Biochemist: What surface does this nanobody cover on its target, a helicase from Pseudomonadota, or possibly one domain of it?

The target is: MLKFKFLLWAFAQLLRRKIRRDANAARYVASKNLVCQIRTVSGAGRYFVIKDGTVRSFAGLAATPRFTLTFTSAAKGFEILSAKDAQAAFLRGVGSKDLIISGDFREVLWFQGLTAFLQPPKIVLPYDRTVF

The starting nanobody is: QVQLQESGGGLVQAGGSLRLSCAASGTISSGDLMGWYRQAPGKEREFVATIILETATYYADSVKGRFTISRDNAKNTVYLQMNSLKPEDTAVYYCAVMRFGRGFIYYWGQGTQVTVSS

Folding the sequences together gives this model.
């Protein structure tokens, strides 16, 4: 629980730092206006406000988030969000139903694109072609 | 790098059904998402459905319970079964591959027209 809450808080701090230091990240958020949230089934969570070229987060849940990412437990949330390959872990979590997406899926894709700036650039490789 | 070809559109009466197909060619990875969007005249392109890892499906609220997305791995093809069609479903339907990166990238098909008459 505490590790999960700390990681959610740290995401906002890391994203703000990246936006200040990386012109591409700054451009990506420059005109965005979005409220979204990440939570567990038990109710622990944070919501994020992307506005005016920056990201802020707040403890608790928003009244009208554009989307919600819901993890079945704080342990699963921490595991998925702290994974070395976060995009692969995200997709596996959705497939296994450890992560439930609700709300506007386009905004989920946008948000995942934003968090990708916290990881090294990736070359798209067909390393798991058998899943198709 | 990715080429998409939609088919299956046409004219149908309200309450009817259509099945759209999208064949993908080029480099596709397990991390790419496939889905459907639509655009009515004078409106922005809107999300319809996506399928993740062949099992997890997500739909716009306006189509839940009426539309079903599915995928055929052997043919690298995604389908949209559209039942109980309404005039409001009239649009050009686009297949999309959504690839994560810094930001994300859409690859679009050329679209197929669906027209639902009352």
């Amino acid at each position: 629980m505490l590790k999960f809450k700390f990681l959610l808080w740290a995401f906002a701090q890391l994203l703000r730092r990246k936006i200040r230091r990386d012109a591409n990240a700054a451009r990506y958020v420059a005109s965005k206006n979005l409220v979204c949230q990440i939570r567990t089934v038990s109710g622990a969570g944070r919501y994020f406000v992307i506005k005016d070229g920056t990201v802020r987060s707040f403890a608790g849940l928003a009244a009208t988030p554009r989307f919600t990412l819901t993890f079945t437990s704080a342990a699963k949330g921490f595991e998925i969000l702290s994974a070395k390959d976060a995009q692969a872990a995200f997709l596996r979590g959705v497939g296994s139903k450890d992560l439930i997406i609700s709300g506007d899926f386009r905004e989920v894709l946008w948000f995942q694109g934003l968090t990708a700036f916290l990881q090294p650039p990736k070359i798209v490789l067909p390393y798991d072609r058998t899943v198709f | 790098q990715v080429q998409l070809q939609e088919s299956g559109g046409g004219l149908v009466q309200a309450g009817g059904s259509l099945r759209l197909s999208c064949a993908a060619s080029g480099t596709i990875s397990s991390g790419d998402l496939m889905g459907w969007y639509r655009q009515a005249p004078g409106k922005e392109r809107e999300f319809v459905a996506t399928i993740i890892l062949e099992t997890a499906t997500y739909y716009a609220d306006s189509v839940k319970g009426r539309f079903t997305i599915s995928r055929d791995n052997a043919k690298n093809t995604v389908y949209l079964q559209m039942n109980s069609l309404k005039p409001e479903d009239t649009a050009v339907y686009y297949c999309a591959v959504m690839r994560f990166g810094r930001g994300f990238i859409y690859y679009w098909g050329q679209g197929t027209q669906v027209t639902v008459s009352s």

Structural biologist: A mostly helical patch, with hydrophobic target residues L91, V94, F105, L109 and F117 alongside charged K18, D22 and R106. All three CDR loops and some framework residues touch it. Numbering is sequential along each chain, with no antibody scheme. The structures and binding effects are all computed rather than measured.

Biochemist: In trial 1, is E54H harmful or helpful to the complex?

Structural biologist: Neither; it is predicted to be roughly neutral. Neither side chain at this CDR2 position makes a lasting target contact, so the starting design remains the running best.

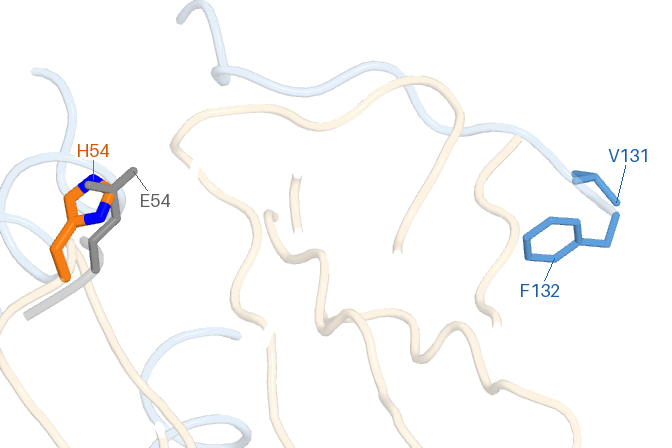
Binder change E54H, with the old side chain gray, the new one orange, and target V131 and F132 blue. Here and below, any dashes link polar atoms that lie close in one sampled model; a bond that most other predictions lack is treated as absent in the text.

Biochemist: Would trial 2, with I28T, S29D and R102G, help or hurt the interaction?

Structural biologist: Hurt, badly, in the prediction, so it is dropped. The two CDR1 positions have no steady contacts to lose, but R102 in CDR3 forms a salt bridge with target D22, rests against F117 and P121, and hydrogen-bonds to the Q119 backbone. Losing that side chain is a plausible cause, though the change isn't isolated and the variant cannot be placed reliably.

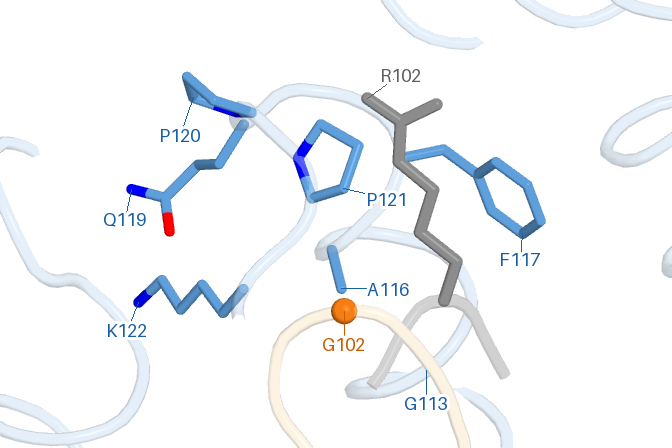
R102G laid onto the earlier pose, with target F117, Q119 and P121.

Biochemist: For trial 3, do G101M, F104L and Y107W leave binding increased, decreased or unchanged?

Structural biologist: Predicted binding is greatly increased, and this becomes the running best. In CDR3, M101 grazes only target A116, where glycine also brushed Q87 and G113. Binder L104 keeps target L109 but loses W110, and position 107 makes no steady contact either way. The pose shifts, and binder L33 leaves target F105. These contacts don't explain the gain, and no single change can take the credit.

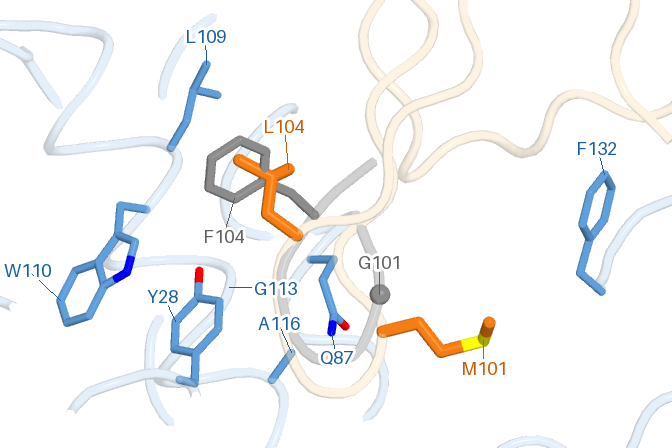
F104L and G101M, with target L109, W110 and A116.

Biochemist: Are L33R and L104A, in trial 4, harmful or helpful?

Structural biologist: Very harmful, as modelled, and neither is kept. L33 in CDR1 normally lies against target L91, and binder L104 against target L109; the variant has no dependable pose. Adding charge at one hydrophobic contact and shrinking the other could both be costly.

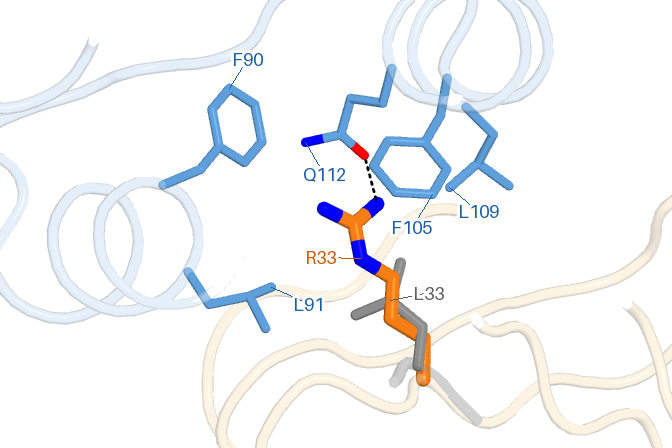
L33R, with target L91, F105 and L109.

Biochemist: Would L53G help or hurt in trial 5?

Structural biologist: It is predicted to help, and joins the running best. The CDR2 leucine presses against target R92, whereas glycine just brushes G95. Perhaps leucine suits that charged neighbour poorly, or glycine lets the loop settle more easily.

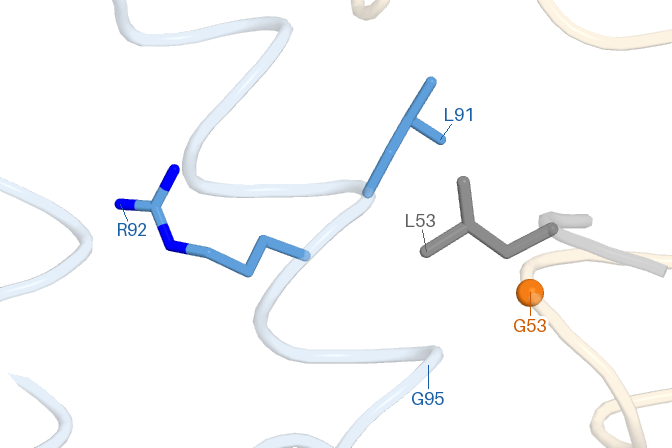
L53G, with target L91, R92 and G95.

Biochemist: How would you classify binding after G31D, in trial 6?

Structural biologist: Decreased, by the computation, so glycine stays. This CDR1 glycine lightly touches target Q87, A88 and L91. Aspartate adds a backbone hydrogen bond with Q87, packing against A88 and a salt bridge with K122, but approaches target D85. Repulsion there, or the cost of stripping water from the carboxylate, may outweigh the new contacts.

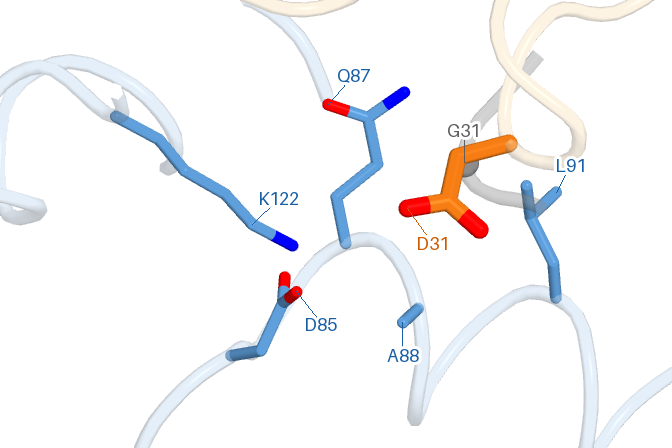
G31D, with target D85, Q87, A88 and K122.

Biochemist: Trial 7 combines S30T, L33F and R102P. Harmful or helpful?

Structural biologist: Harmful in the prediction, and they are discarded. Binder position 30 still skims target A88 and L91, F33 reaches target L109 as well as L91, and binder F100 gains target F90. Proline at 102 lies against target A116 and F117, removing a charge near K18 but also the D22 salt bridge. The added packing may not repay that lost bridge, though the three changes can't be separated.

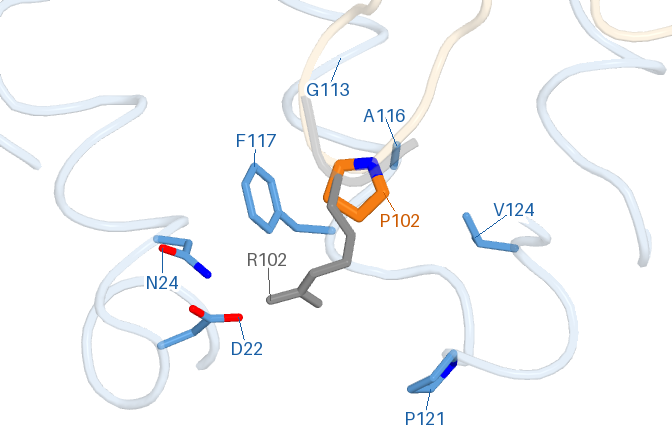
R102P, with target D22, A116 and F117.

Biochemist: Would G31D, I105L and W107Y help or hurt in trial 8?

Structural biologist: They are expected to hurt severely, so the running best stands. The nanobody adopts a different pose, with position 31 leaving target Q87, A88 and L91 to form salt bridges with R17 and R21. Binder positions 105 and 107 have no steady contacts before or after. The new bridges apparently don't make up for abandoning the earlier arrangement.

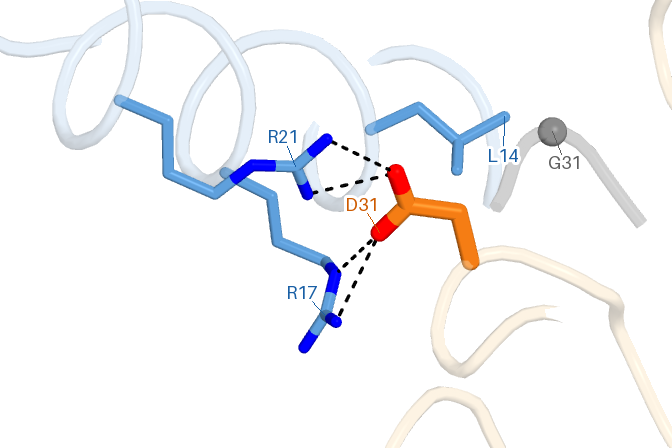
G31D, with the old binder laid onto the new pose, and target L14, R17 and R21.

Biochemist: In trial 9, is binding increased, decreased or unchanged by G31D with Y106R?

Structural biologist: Modelled binding is decreased, and neither is retained. Where glycine made light contact, D31 packs against target Q87 and shares a backbone hydrogen bond with it, again near D85. The new CDR3 arginine reaches target Y127, where tyrosine had no steady partner. As the pose shifts, binder M98 and F100 gain hydrophobic contacts, but A56 loses target V94, and binder R102 leaves target K18 and D22. The aspartate and the broken salt bridge may both contribute.

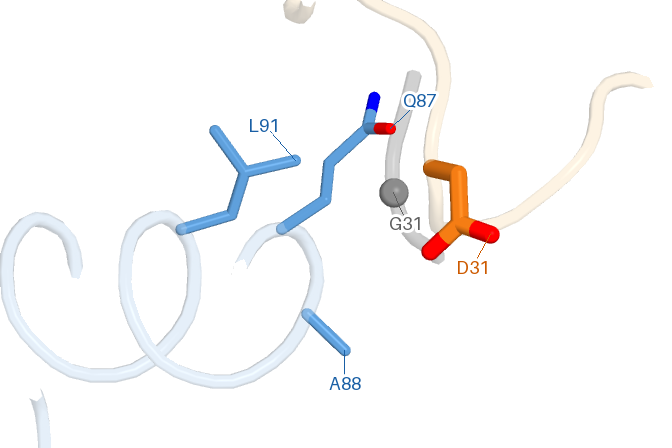
G31D, with target Q87, A88 and L91.

Biochemist: Are T57R and Y58F harmful or helpful in trial 10?

Structural biologist: Helpful, according to the prediction, and both enter the running best. In CDR2, position 57 has no stable contact either way, while F58 covers target V94, I101 and F105 just as tyrosine did. Shedding the hydroxyl may suit this hydrophobic patch, but the contacts don't reveal which change matters.

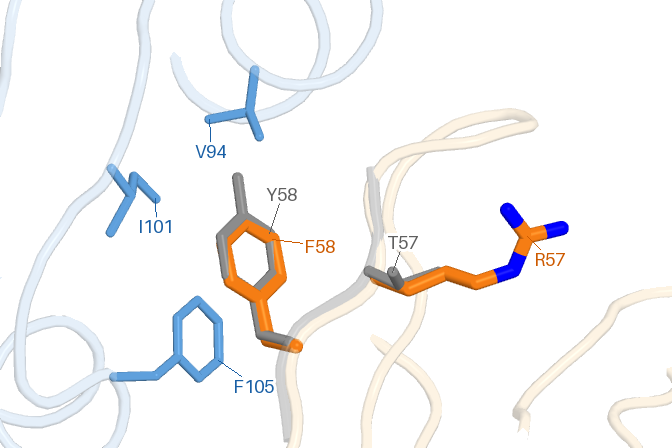
Y58F and T57R, with target V94, I101 and F105.

Biochemist: Would trial 11, with S30M, F58L and I105T, help or hurt?

Structural biologist: Hurt greatly, as computed, so it is set aside. No convincing pose emerges. Beforehand, binder S30 only grazes target A88 and L91, and binder I105 has no steady partner, which makes losing the F58 ring the likeliest cause.

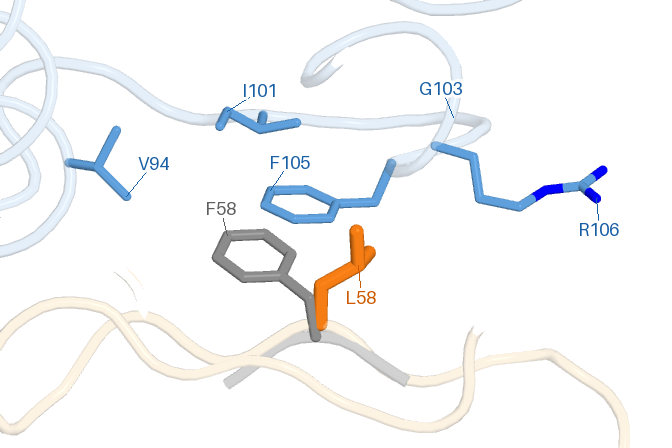
F58L laid onto the earlier pose, with target V94, I101 and F105.

Biochemist: How do you classify F58M alone, in trial 12?

Structural biologist: Predicted binding is sharply decreased, and F58 stays. Replacing the ring that covers target V94, I101 and F105 is enough to leave no reliable pose. Methionine is hydrophobic too, so the patch seems to prefer the flat aromatic face shared by phenylalanine and tyrosine.

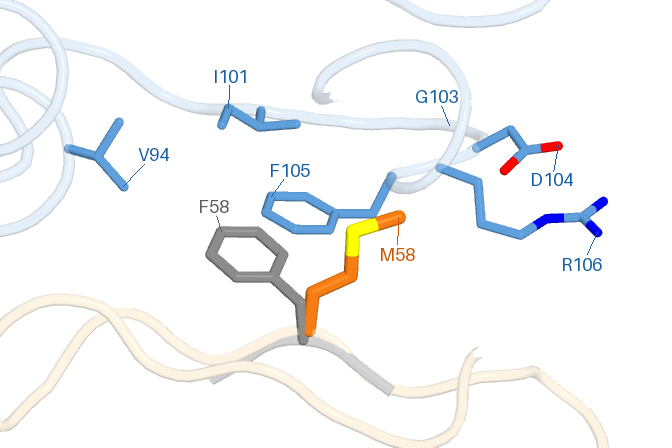
F58M laid onto the earlier pose, with target V94, I101 and F105.

Biochemist: Is T55I, in trial 13, harmful or helpful?

Structural biologist: Harmful in the model, so threonine remains. This CDR2 residue goes from brushing target K97 to packing against it. A small polar group may be a better neighbour for that lysine than a larger hydrophobic one.

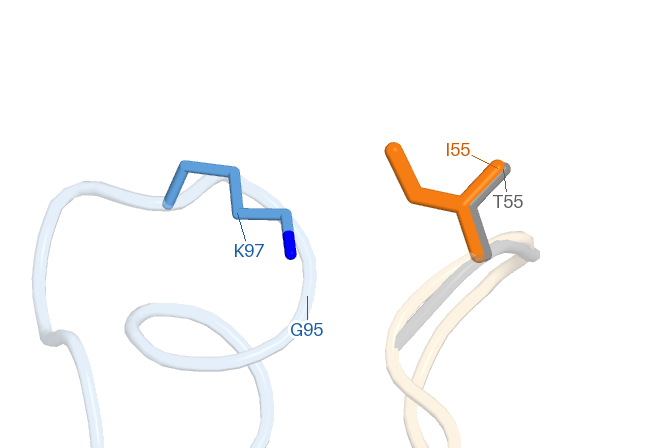
T55I, with target G95 and K97.

Biochemist: Would D32N and L33K help or hurt in trial 14?

Structural biologist: They are predicted to hurt a great deal, and are dropped. In the running best, binder D32 skims target L91 and binder L33 sits against it; the variant can't be positioned with confidence. As with L33R, positive charge probably suits this spot poorly, although neither change is tested alone.

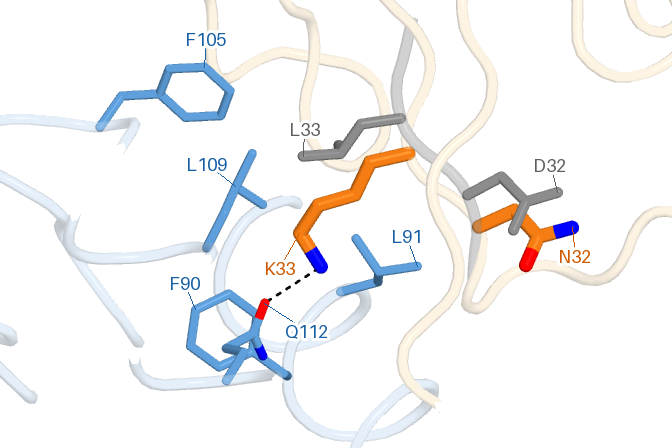
L33K and D32N, with target L91, F105 and L109.

Biochemist: In trial 15, do G31Y, I52V and L104F leave binding increased, decreased or unchanged?

Structural biologist: Strongly decreased in the prediction, so none is kept. The pose shifts, and binder Y31 replaces glycine's light touches with packing against target A88 and L91 and a hydrogen bond to R92. Binder F104 still meets target L109, and R102 gains a hydrogen bond to the target's Q119 backbone. But V52 in CDR2 holds only target V94, losing L91 and F105. That loss may outweigh the gains, though any of the changes could contribute.

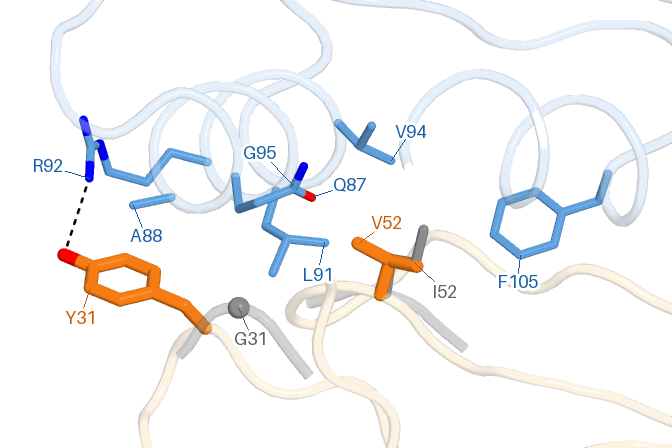
I52V and G31Y, with target A88, L91, R92, V94 and F105.

Biochemist: Which design is best overall?

Structural biologist: The one from trial 10, carrying L53G, T57R, Y58F, G101M, F104L and Y107W. It is predicted to bind far better than the start, with a confidently modelled interface.

Its sequence is: QVQLQESGGGLVQAGGSLRLSCAASGTISSGDLMGWYRQAPGKEREFVATIIGETARFYADSVKGRFTISRDNAKNTVYLQMNSLKPEDTAVYYCAVMRFMRGLIYWWGQGTQVTVSS

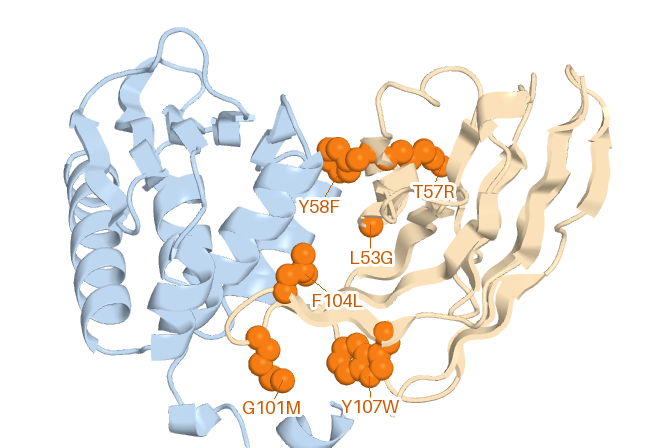
The final complex, with the target pale blue, the binder pale orange, and side chains that differ from the start as orange spheres.

Biochemist: So what does this target want from a binder?

Structural biologist: The predictions favor a well-fitted hydrophobic face. The clearest preference is an aromatic ring at binder position 58, over target V94, I101 and F105. Combined changes suggest keeping binder L33 on target L91, I52 against target L91, V94 and F105, leucine at 104 on target L109, and arginine at 102 paired with target D22. Binder F47, T50, M98 and F100 add packing, and G103 makes a backbone hydrogen bond with target G113, though no trial varies them.

At the margins, the predictions favor glycine at binder positions 31 and 53 and threonine at 55. They argue against aspartate at 31, a non-aromatic residue at 58, and probably positive charge at 33, as well as extra contacts gained at the expense of the central packing or the salt bridge to target D22.